Student: The target is a putative two-component response regulator from Caldilinea.

Target sequence: MASPNKTVLILDADEATRDLYRRGLGQSFTVMTAATEQDAWRIIESAPIDGLVLEPESLEDEAWGFIVRLRALERYRNLPIILCSTLDARRRGAELGATAYLIKPVTPEMLNRTLHNALQAGASLTER

Starting nanobody: EVQLVESGGGLVQAGGSLRLSCVASGIILSRHAMAWYRQPPGNERDWVATIFSSLLFYADSVKGRFTVSRDNAKNTLYLQMNSLEPEDTATYYCWDLRNRIWGQGTLVTVSS

Predicted complex (target, then binder):
Amino acid sequence: MASPNKTVLILDADEATRDLYRRGLGQSFTVMTAATEQDAWRIIESAPIDGLVLEPESLEDEAWGFIVRLRALERYRNLPIILCSTLDARRRGAELGATAYLIKPVTPEMLNRTLHNALQAGASLTER
Amino acid sequence: EVQLVESGGGLVQAGGSLRLSCVASGIILSRHAMAWYRQPPGNERDWVATIFSSLLFYADSVKGRFTVSRDNAKNTLYLQMNSLEPEDTATYYCWDLRNRIWGQGTLVTVSS
């Protein structure tokens, strides 16, 4: 195989959602899941990721701190990030350079399509 | 066109202070997460600080010494650097997280 599957990390507190996305995305991606930011950091420190899917814990400014700190790492400054939430916080996502914002409920098919598009677009970014 | 222009760098003695400015055009700066990075001579760029809405984030190496802020009326991002050390010597860049655009950089040299 000339190109291994891209690795996607799903950060979502809801176990049913993590299981749904793991099953639905597993044919297209290497899928890792985390219930908490602490577990997400453990995963990221052990292996590189190519994309992130997360639901912000709330709409308060503090809930976005994970993205800020992740983007502070050189490897992940331009990481494709898909936000999935029951609330519409697209402005906040855009401020942090999120690649896409999906309003739950989000089917695995929709997420798969969005990730595919985001990972292609992310490969074209230029850093000077 | 989005442009970020840093200024305020220079030579300063250890223990001194300096304020850097990053003037933005083509964006409304308050609607973007903005960051400062620095590139020591011969090294990669290191994250320094980020401002997002009301939140301020700092690298451990600069906490308590540096303060990021902005003046929305002037569309300008600031980095106040106090208690400077020779290890702070670097070219400092502002970065727009939303558009993924760098400024040109401003050099800070801290002499011992």

Every structure and binding outcome discussed here is computed rather than measured.

Is it true that Tyr58Trp + Leu97Phe + Arg98Tyr in the binder would leave binding unaffected?

Tutor: No, predicted binding drops, so the starting design stays. Binder Leu97 originally rests against target Arg71, and binder Arg98 against target Ala94 and Glu95, while position 58 has no steady contact. The variant cannot be placed reliably on the target. The new rings may crowd the CDR3 loop, but no single mutation can be blamed.

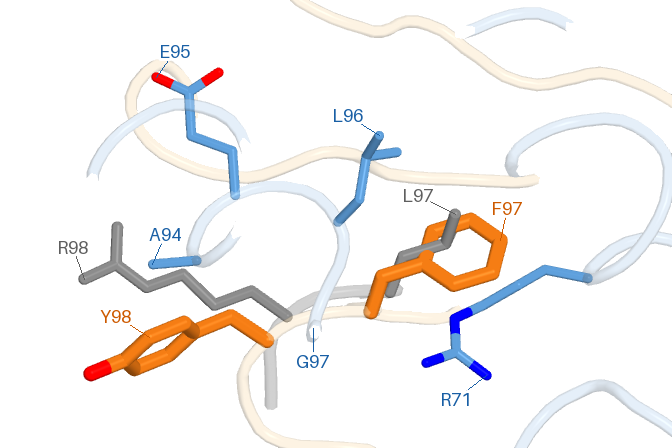
Leu97Phe + Arg98Tyr near target Arg71, Ala94 and Glu95, with old side chains gray, new ones orange and target residues blue. Only one of the repeated predictions is pictured each time, with dashes for its possible hydrogen bonds; the text goes by what most predictions agree on, which may be fewer bonds.

Student: Is the Ala33His + Thr50Phe + Leu55Arg variant worse at binding than the running best?

Tutor: Yes, far worse in the prediction. Binder Ala33 makes a backbone hydrogen bond with target Glu95 and touches target Leu96. Binder Thr50 meets target Val68, and binder Leu55 meets target Asp61 and Glu62. All three replacements are larger and no dependable complex emerges, which suggests a lack of room somewhere.

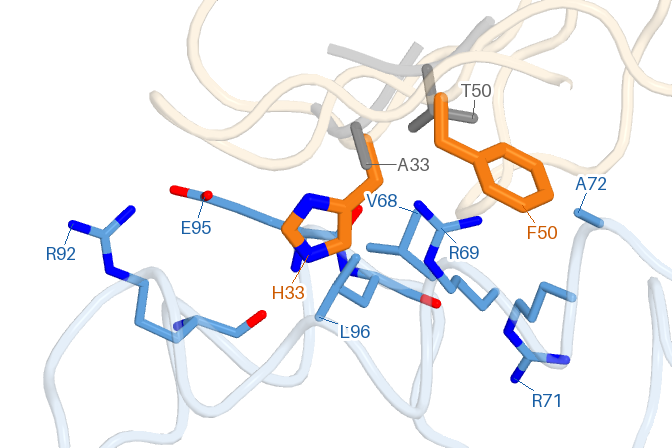
Ala33His + Thr50Phe, overlaid on the earlier pose, near target Val68, Glu95 and Leu96.

Student: Does binding get worse or better with Arg31Ser?

Tutor: Most likely neither, by the prediction, so the mutation is not kept. Binder Arg31, in CDR1, lies near the similarly positive target Arg91. Serine removes that pairing and just grazes target Glu95, so any repulsion apparently costs little.

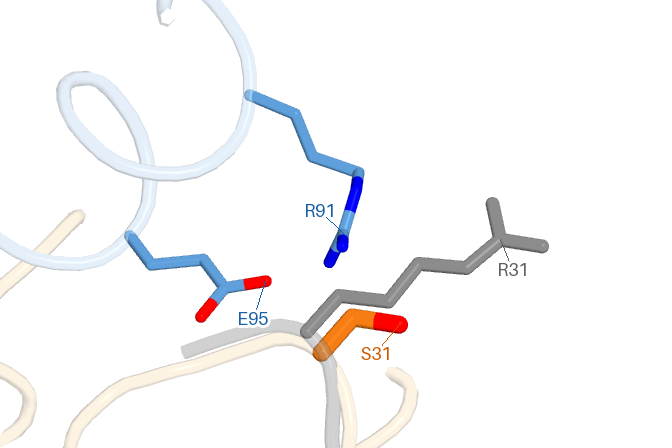
Arg31Ser with target Arg91 and Glu95.

Student: Would Leu55Tyr leave binding unaffected?

Tutor: No, binding is expected to drop. In CDR2, the leucine lies against target Asp61 and Glu62, whereas tyrosine only skims target Trp64 and Arg92. Binder Ser53 and Ser54 also lose hydrogen bonds to target Asp61, and binder Phe52 leaves target Val68. The larger ring seems to unsettle its neighbours.

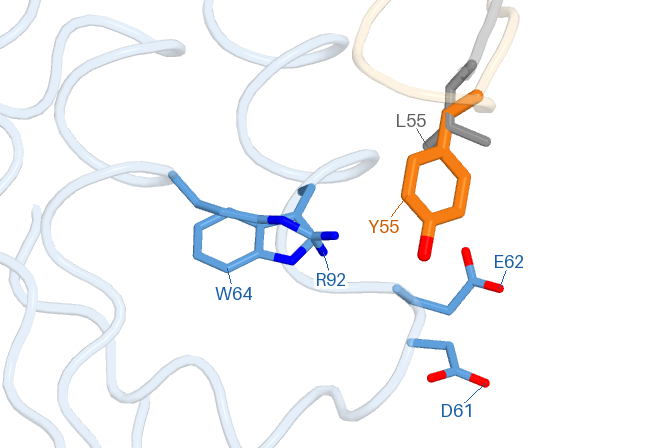
Leu55Tyr among target Asp61, Glu62, Trp64 and Arg92.

Student: Is Phe52Tyr + Ser53Asn + Phe57Asp worse than the running best?

Tutor: Yes, computed binding is much worse, with no trustworthy placement. Binder Phe52 normally nestles among target Trp64, Val68, Arg92, Glu95 and Leu96. Binder Ser53 hydrogen-bonds to target Asp61 and Arg92, and binder Phe57 covers target Gly65 and Val68. Bringing a hydroxyl and a charge onto this largely nonpolar surface may be costly, though the mutations are not separated.

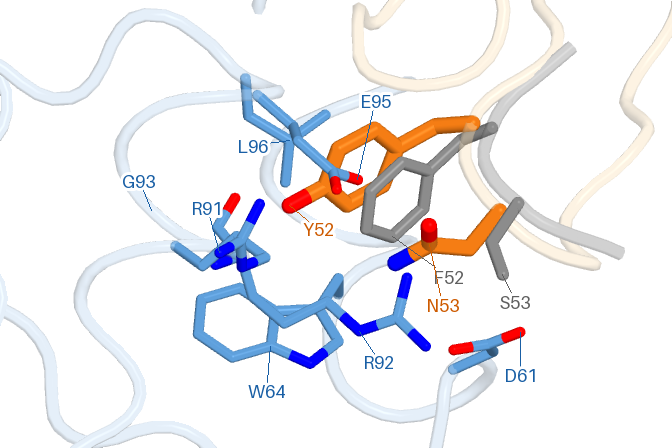
Phe52Tyr + Ser53Asn, overlaid on the earlier pose, near target Asp61, Trp64 and Arg92.

Student: Can you tell me whether binding gets worse or better with Ala33Ile + Arg98Asn + Arg100Pro?

Tutor: Far worse, the prediction says, and the new contacts are uncertain. Binder Arg100 starts out hydrogen-bonded to target Asn78 and the backbone of target Gly97, bonds that proline cannot donate. Isoleucine might also crowd position 33, and asparagine shortens the reach toward target Ala94 and Glu95. Any of these could contribute.

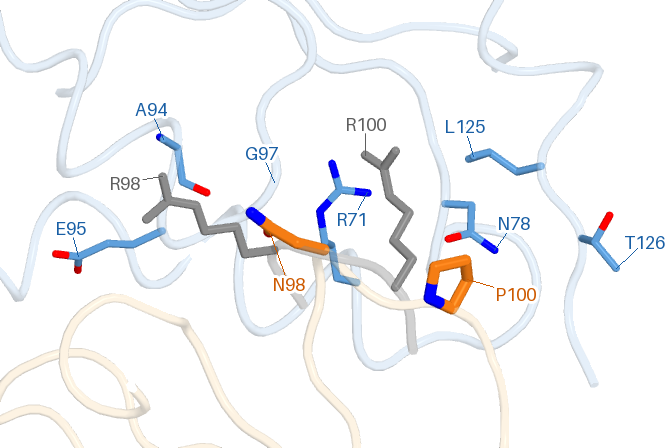
Arg98Asn + Arg100Pro, overlaid on the earlier pose, near target Asn78, Ala94 and Gly97.

Student: Is it true that Trp95Thr would leave binding unaffected?

Tutor: No, modelled binding falls. Binder Trp95, in CDR3, lies against Arg77 in a target loop. A broad aromatic ring is a good partner for arginine, and threonine probably offers too little in its place. The variant finds no convincing position.

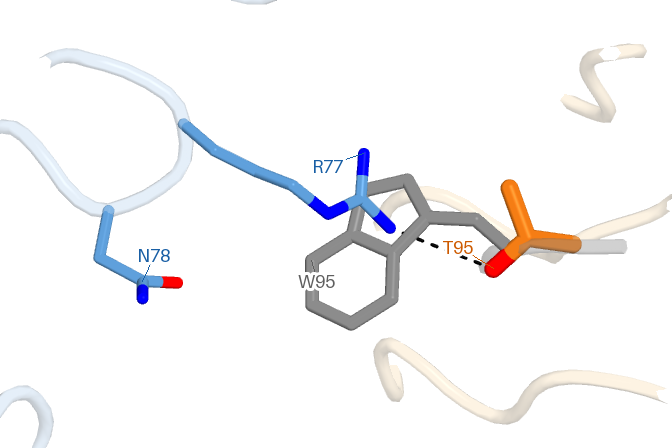
Trp95Thr beside target Arg77 and Asn78.

Student: Is Ser54Lys worse at binding than the running best?

Tutor: No, they are predicted to be comparable, and serine stays. Binder Ser54 hydrogen-bonds to target Asp61 through both backbone and side chain. Lysine keeps only the backbone bond, suggesting that the hydroxyl is dispensable.

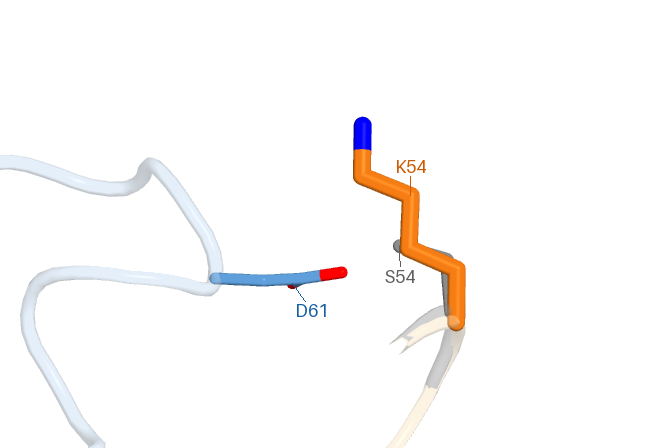
Ser54Lys beside target Asp61.

Student: Does Phe57Trp + Arg98His make binding worse or better?

Tutor: Much worse, as computed. Binder Phe57 sits against target Gly65 and Val68, where a larger ring may not fit. Histidine may also fail to replace arginine against target Ala94 and Glu95. Without a reliable structure, the cause remains open.

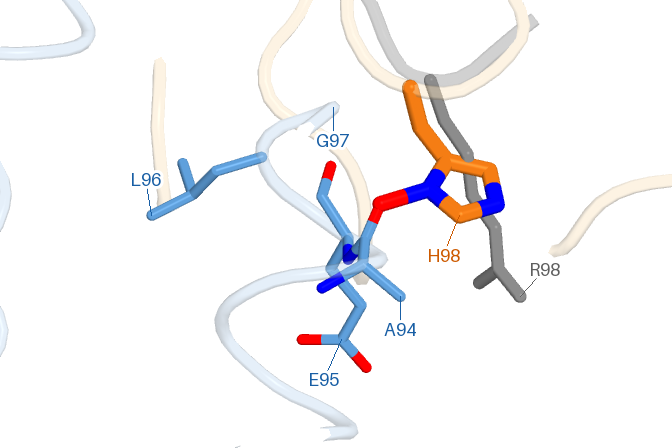
Arg98His near target Ala94, Glu95, Leu96 and Gly97.

Student: Would Thr50Val leave binding as it is?

Tutor: No, predicted binding drops sharply, and the binder has no clear placement. Binder Thr50 touches target Val68, which valine, nonpolar and similar in size, might seem to suit. The contacts do not explain this loss.

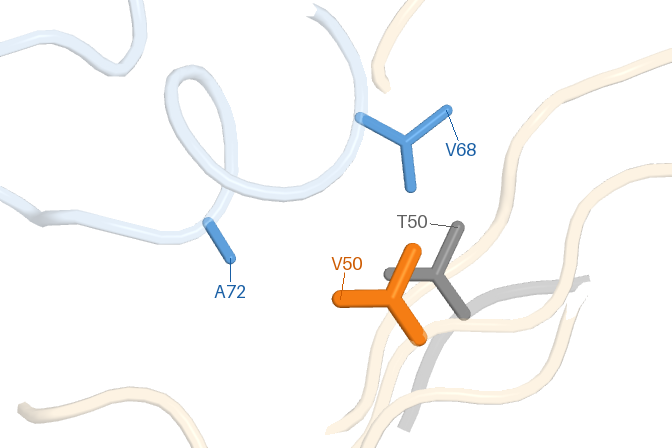
Thr50Val with target Val68 and Ala72.

Student: Is Leu55Val + Leu97Glu worse than the running best?

Tutor: Yes, it is modelled as worse, with an uncertain arrangement. Valine shortens the side chain that meets target Asp61 and Glu62, while glutamate replaces the leucine against target Arg71. Opposite charges could attract there, but any such benefit seems insufficient in this combination.

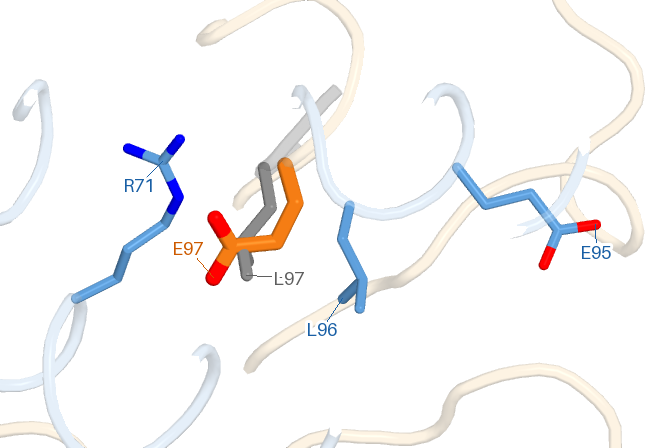
Leu97Glu near target Arg71, Glu95 and Leu96.

Student: Does binding get worse or better with Ala33Gly + Ser54Asp + Leu97Tyr?

Tutor: Better, according to the prediction, and this becomes the running best. Binder Gly33 keeps the backbone bond to target Glu95 but gives up target Leu96. Binder Tyr97 now touches that leucine as well as target Arg71, so glycine may make room for the ring.

Binder Asp54 has no steady contact, and binder Ser53 switches its hydrogen bonding from target Asp61 to target Glu95. Binder Trp47 gains contact with target Val68, while binder Leu55 and Arg98 lose some packing. The credit belongs to the three mutations together.

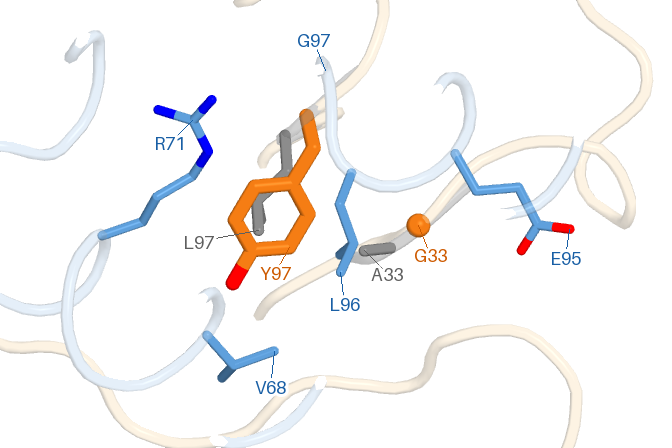
Ala33Gly + Leu97Tyr near target Arg71, Glu95 and Leu96.

Student: Is it true that Phe52Leu would leave this design's binding unaffected?

Tutor: Yes, essentially unaffected in the prediction, and phenylalanine stays. Leucine still meets target Trp64, Glu95 and Leu96. It loses target Arg92, which binder Leu55 picks up, and binder Phe57 gains target Trp64. A sizeable hydrophobic side chain appears sufficient here, even without a ring.

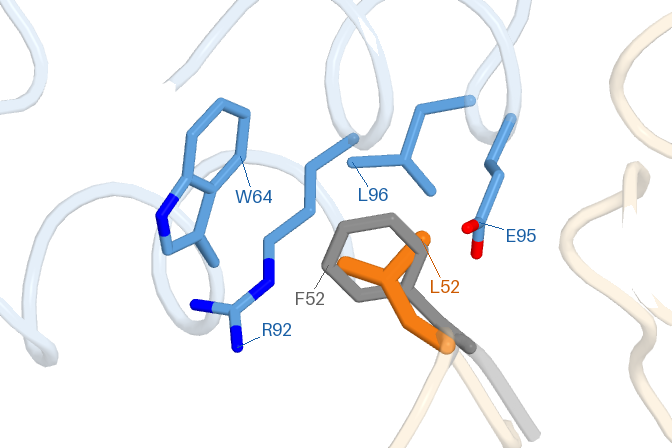
Phe52Leu among target Trp64, Arg92, Glu95 and Leu96.

Student: Is Arg31Ser, made on this background, worse than the running best?

Tutor: No, predicted binding is better, and the serine is carried forward. Both residues only brush target Glu95, so the contacts offer no explanation. The same mutation is neutral in the starting design, which suggests that its effect depends on the surrounding sequence.

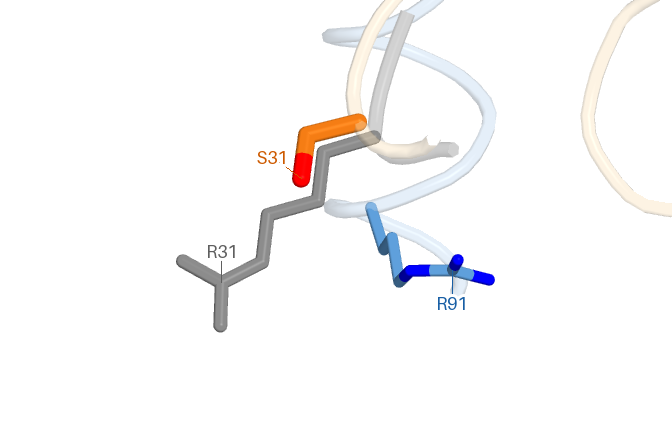
Arg31Ser with target Arg91.

Student: Can you tell me whether Ser30Tyr + Gly33Lys + Trp95Gln makes binding worse or better?

Tutor: Far worse, as modelled, with no credible complex. Binder Ser30 has only a glancing contact, but lysine adds bulk where the backbone bonds to target Glu95. Glutamine removes the ring lying against target Arg77 and Glu127. Both are plausible causes, though neither is isolated.

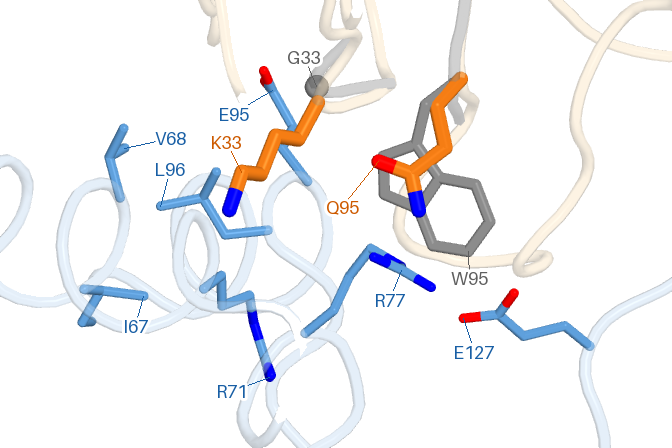
Gly33Lys + Trp95Gln, overlaid on the earlier pose, near target Arg77, Glu95 and Glu127.

Student: Would Phe52Ser + Ser53Arg + Arg98Asn leave binding unaffected?

Tutor: No, computed binding falls steeply, despite new polar contacts. Binder Ser52 hydrogen-bonds to target Arg92 and Glu95. Binder Arg53 trades serine's hydrogen bonds for a salt bridge with target Glu95, but approaches the positive target Arg92. Binder Asn98 bonds to the backbone of target Ala94, which arginine only grazed.

What disappears is phenylalanine's packing, notably against target Trp64, Val68 and Leu96. Polar bonds must compete with water, and probably cannot repay that loss.

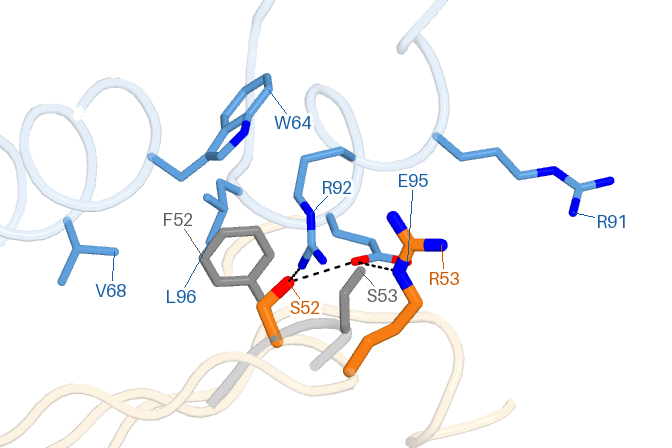
Phe52Ser + Ser53Arg near target Trp64, Val68, Arg92 and Glu95.

Student: Is Gly33Asp worse at binding than the running best?

Tutor: Yes, it is predicted to be far worse, and cannot be positioned with confidence. Glycine's backbone bonds to target Glu95, so aspartate would bring both bulk and negative charge beside an acidic residue. Variants carrying histidine, isoleucine or lysine here also fare badly, albeit with other mutations, making size the likelier common cause.

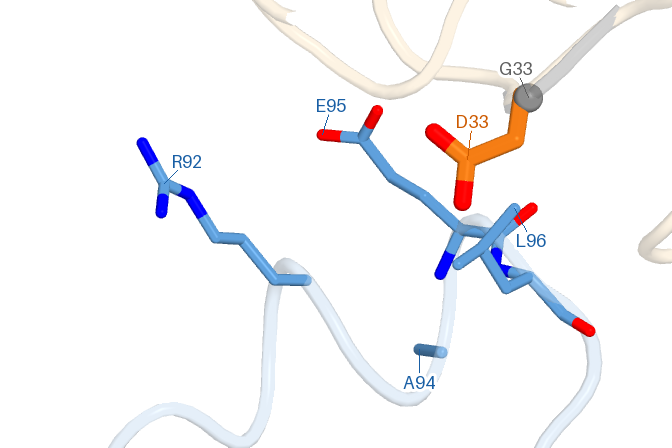
Gly33Asp, overlaid on the earlier pose, near target Glu95 and Leu96.

Student: Does binding get worse or better with Trp95Asp?

Tutor: Worse, by the prediction. Aspartate forms a salt bridge with target Arg77 but gives up tryptophan's packing against that residue and target Glu127. Binder Arg100 gains a bond to the backbone of target Arg77, while bringing their positive charges close. Since threonine also loses here, the broad ring seems to matter more than charge pairing.

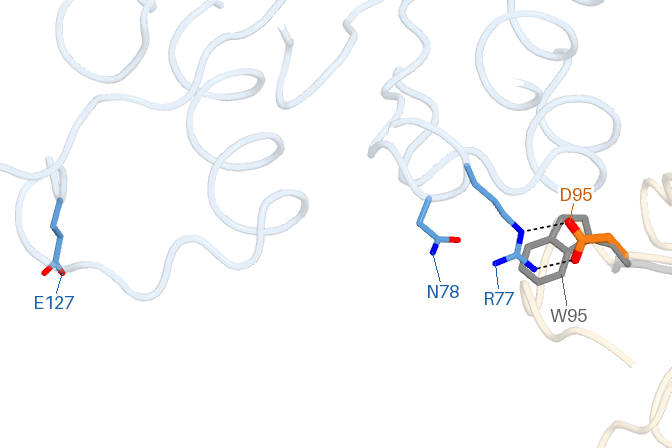
Trp95Asp near target Arg77, Asn78 and Glu127.

Student: Is it true that Asn99Thr + Arg100Lys would leave binding unaffected?

Tutor: No, binding is predicted to rise, and both are kept. Position 99 has no steady contact before or after. Binder Lys100 still touches target Asn78, but lacks arginine's hydrogen bonds to target Asn78 and Arg128 and its contact with target Leu125. It also sits near the positive target Arg71. Binder Tyr37 gains a hydrogen bond to target Arg77, which may help, but the contacts explain this gain poorly.

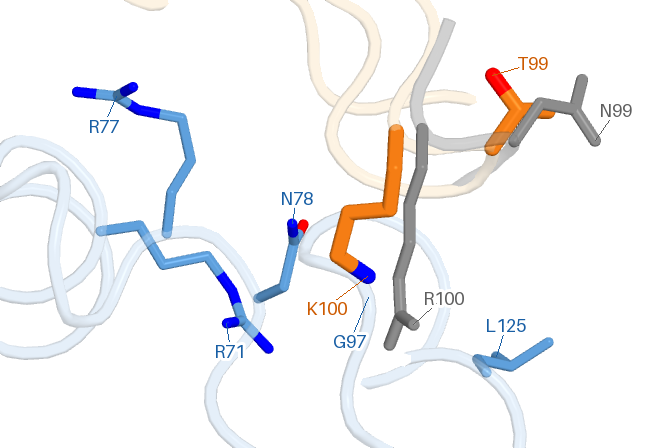
Asn99Thr + Arg100Lys near target Arg71, Arg77 and Asn78.

Student: Which design is best overall?

Tutor: The one carrying Arg31Ser + Ala33Gly + Ser54Asp + Leu97Tyr + Asn99Thr + Arg100Lys. Its predicted binding is far better than the starting design's, and its interface is modelled with confidence. In it, binder Asp54 forms a salt bridge with target Arg92.

Final sequence: EVQLVESGGGLVQAGGSLRLSCVASGIILSSHGMAWYRQPPGNERDWVATIFSDLLFYADSVKGRFTVSRDNAKNTLYLQMNSLEPEDTATYYCWDYRTKIWGQGTLVTVSS

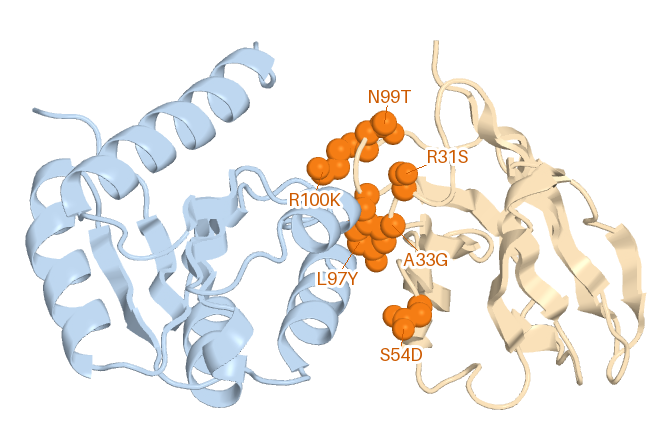
The whole final complex, with the target pale blue, the binder pale orange and side chains that differ from the start as orange spheres.

Student: What does this target want from a binder?

Tutor: The predictions favor hydrophobic cover over the target's helical Trp64, Val68 and Leu96, supplied by binder Trp47, Phe52, Leu55 and Phe57, with leucine also tolerated at 52. They favor aromatic rings against the target's arginines too: binder Tyr97 at target Arg71, and binder Tyr37, Trp95 and Trp102 around target Arg77.

Target Glu95 is best met by the backbone of a tiny residue at binder position 33 and by hydrogen bonds from binder Ser53. Binder position 50 prefers threonine, while 31 and 54 are more forgiving.

The predictions argue against anything larger than alanine at binder position 33, valine at 50 and tyrosine at 55. They also discourage trading the packing at binder positions 52 or 95 for small polar side chains, even when a new hydrogen bond or salt bridge appears.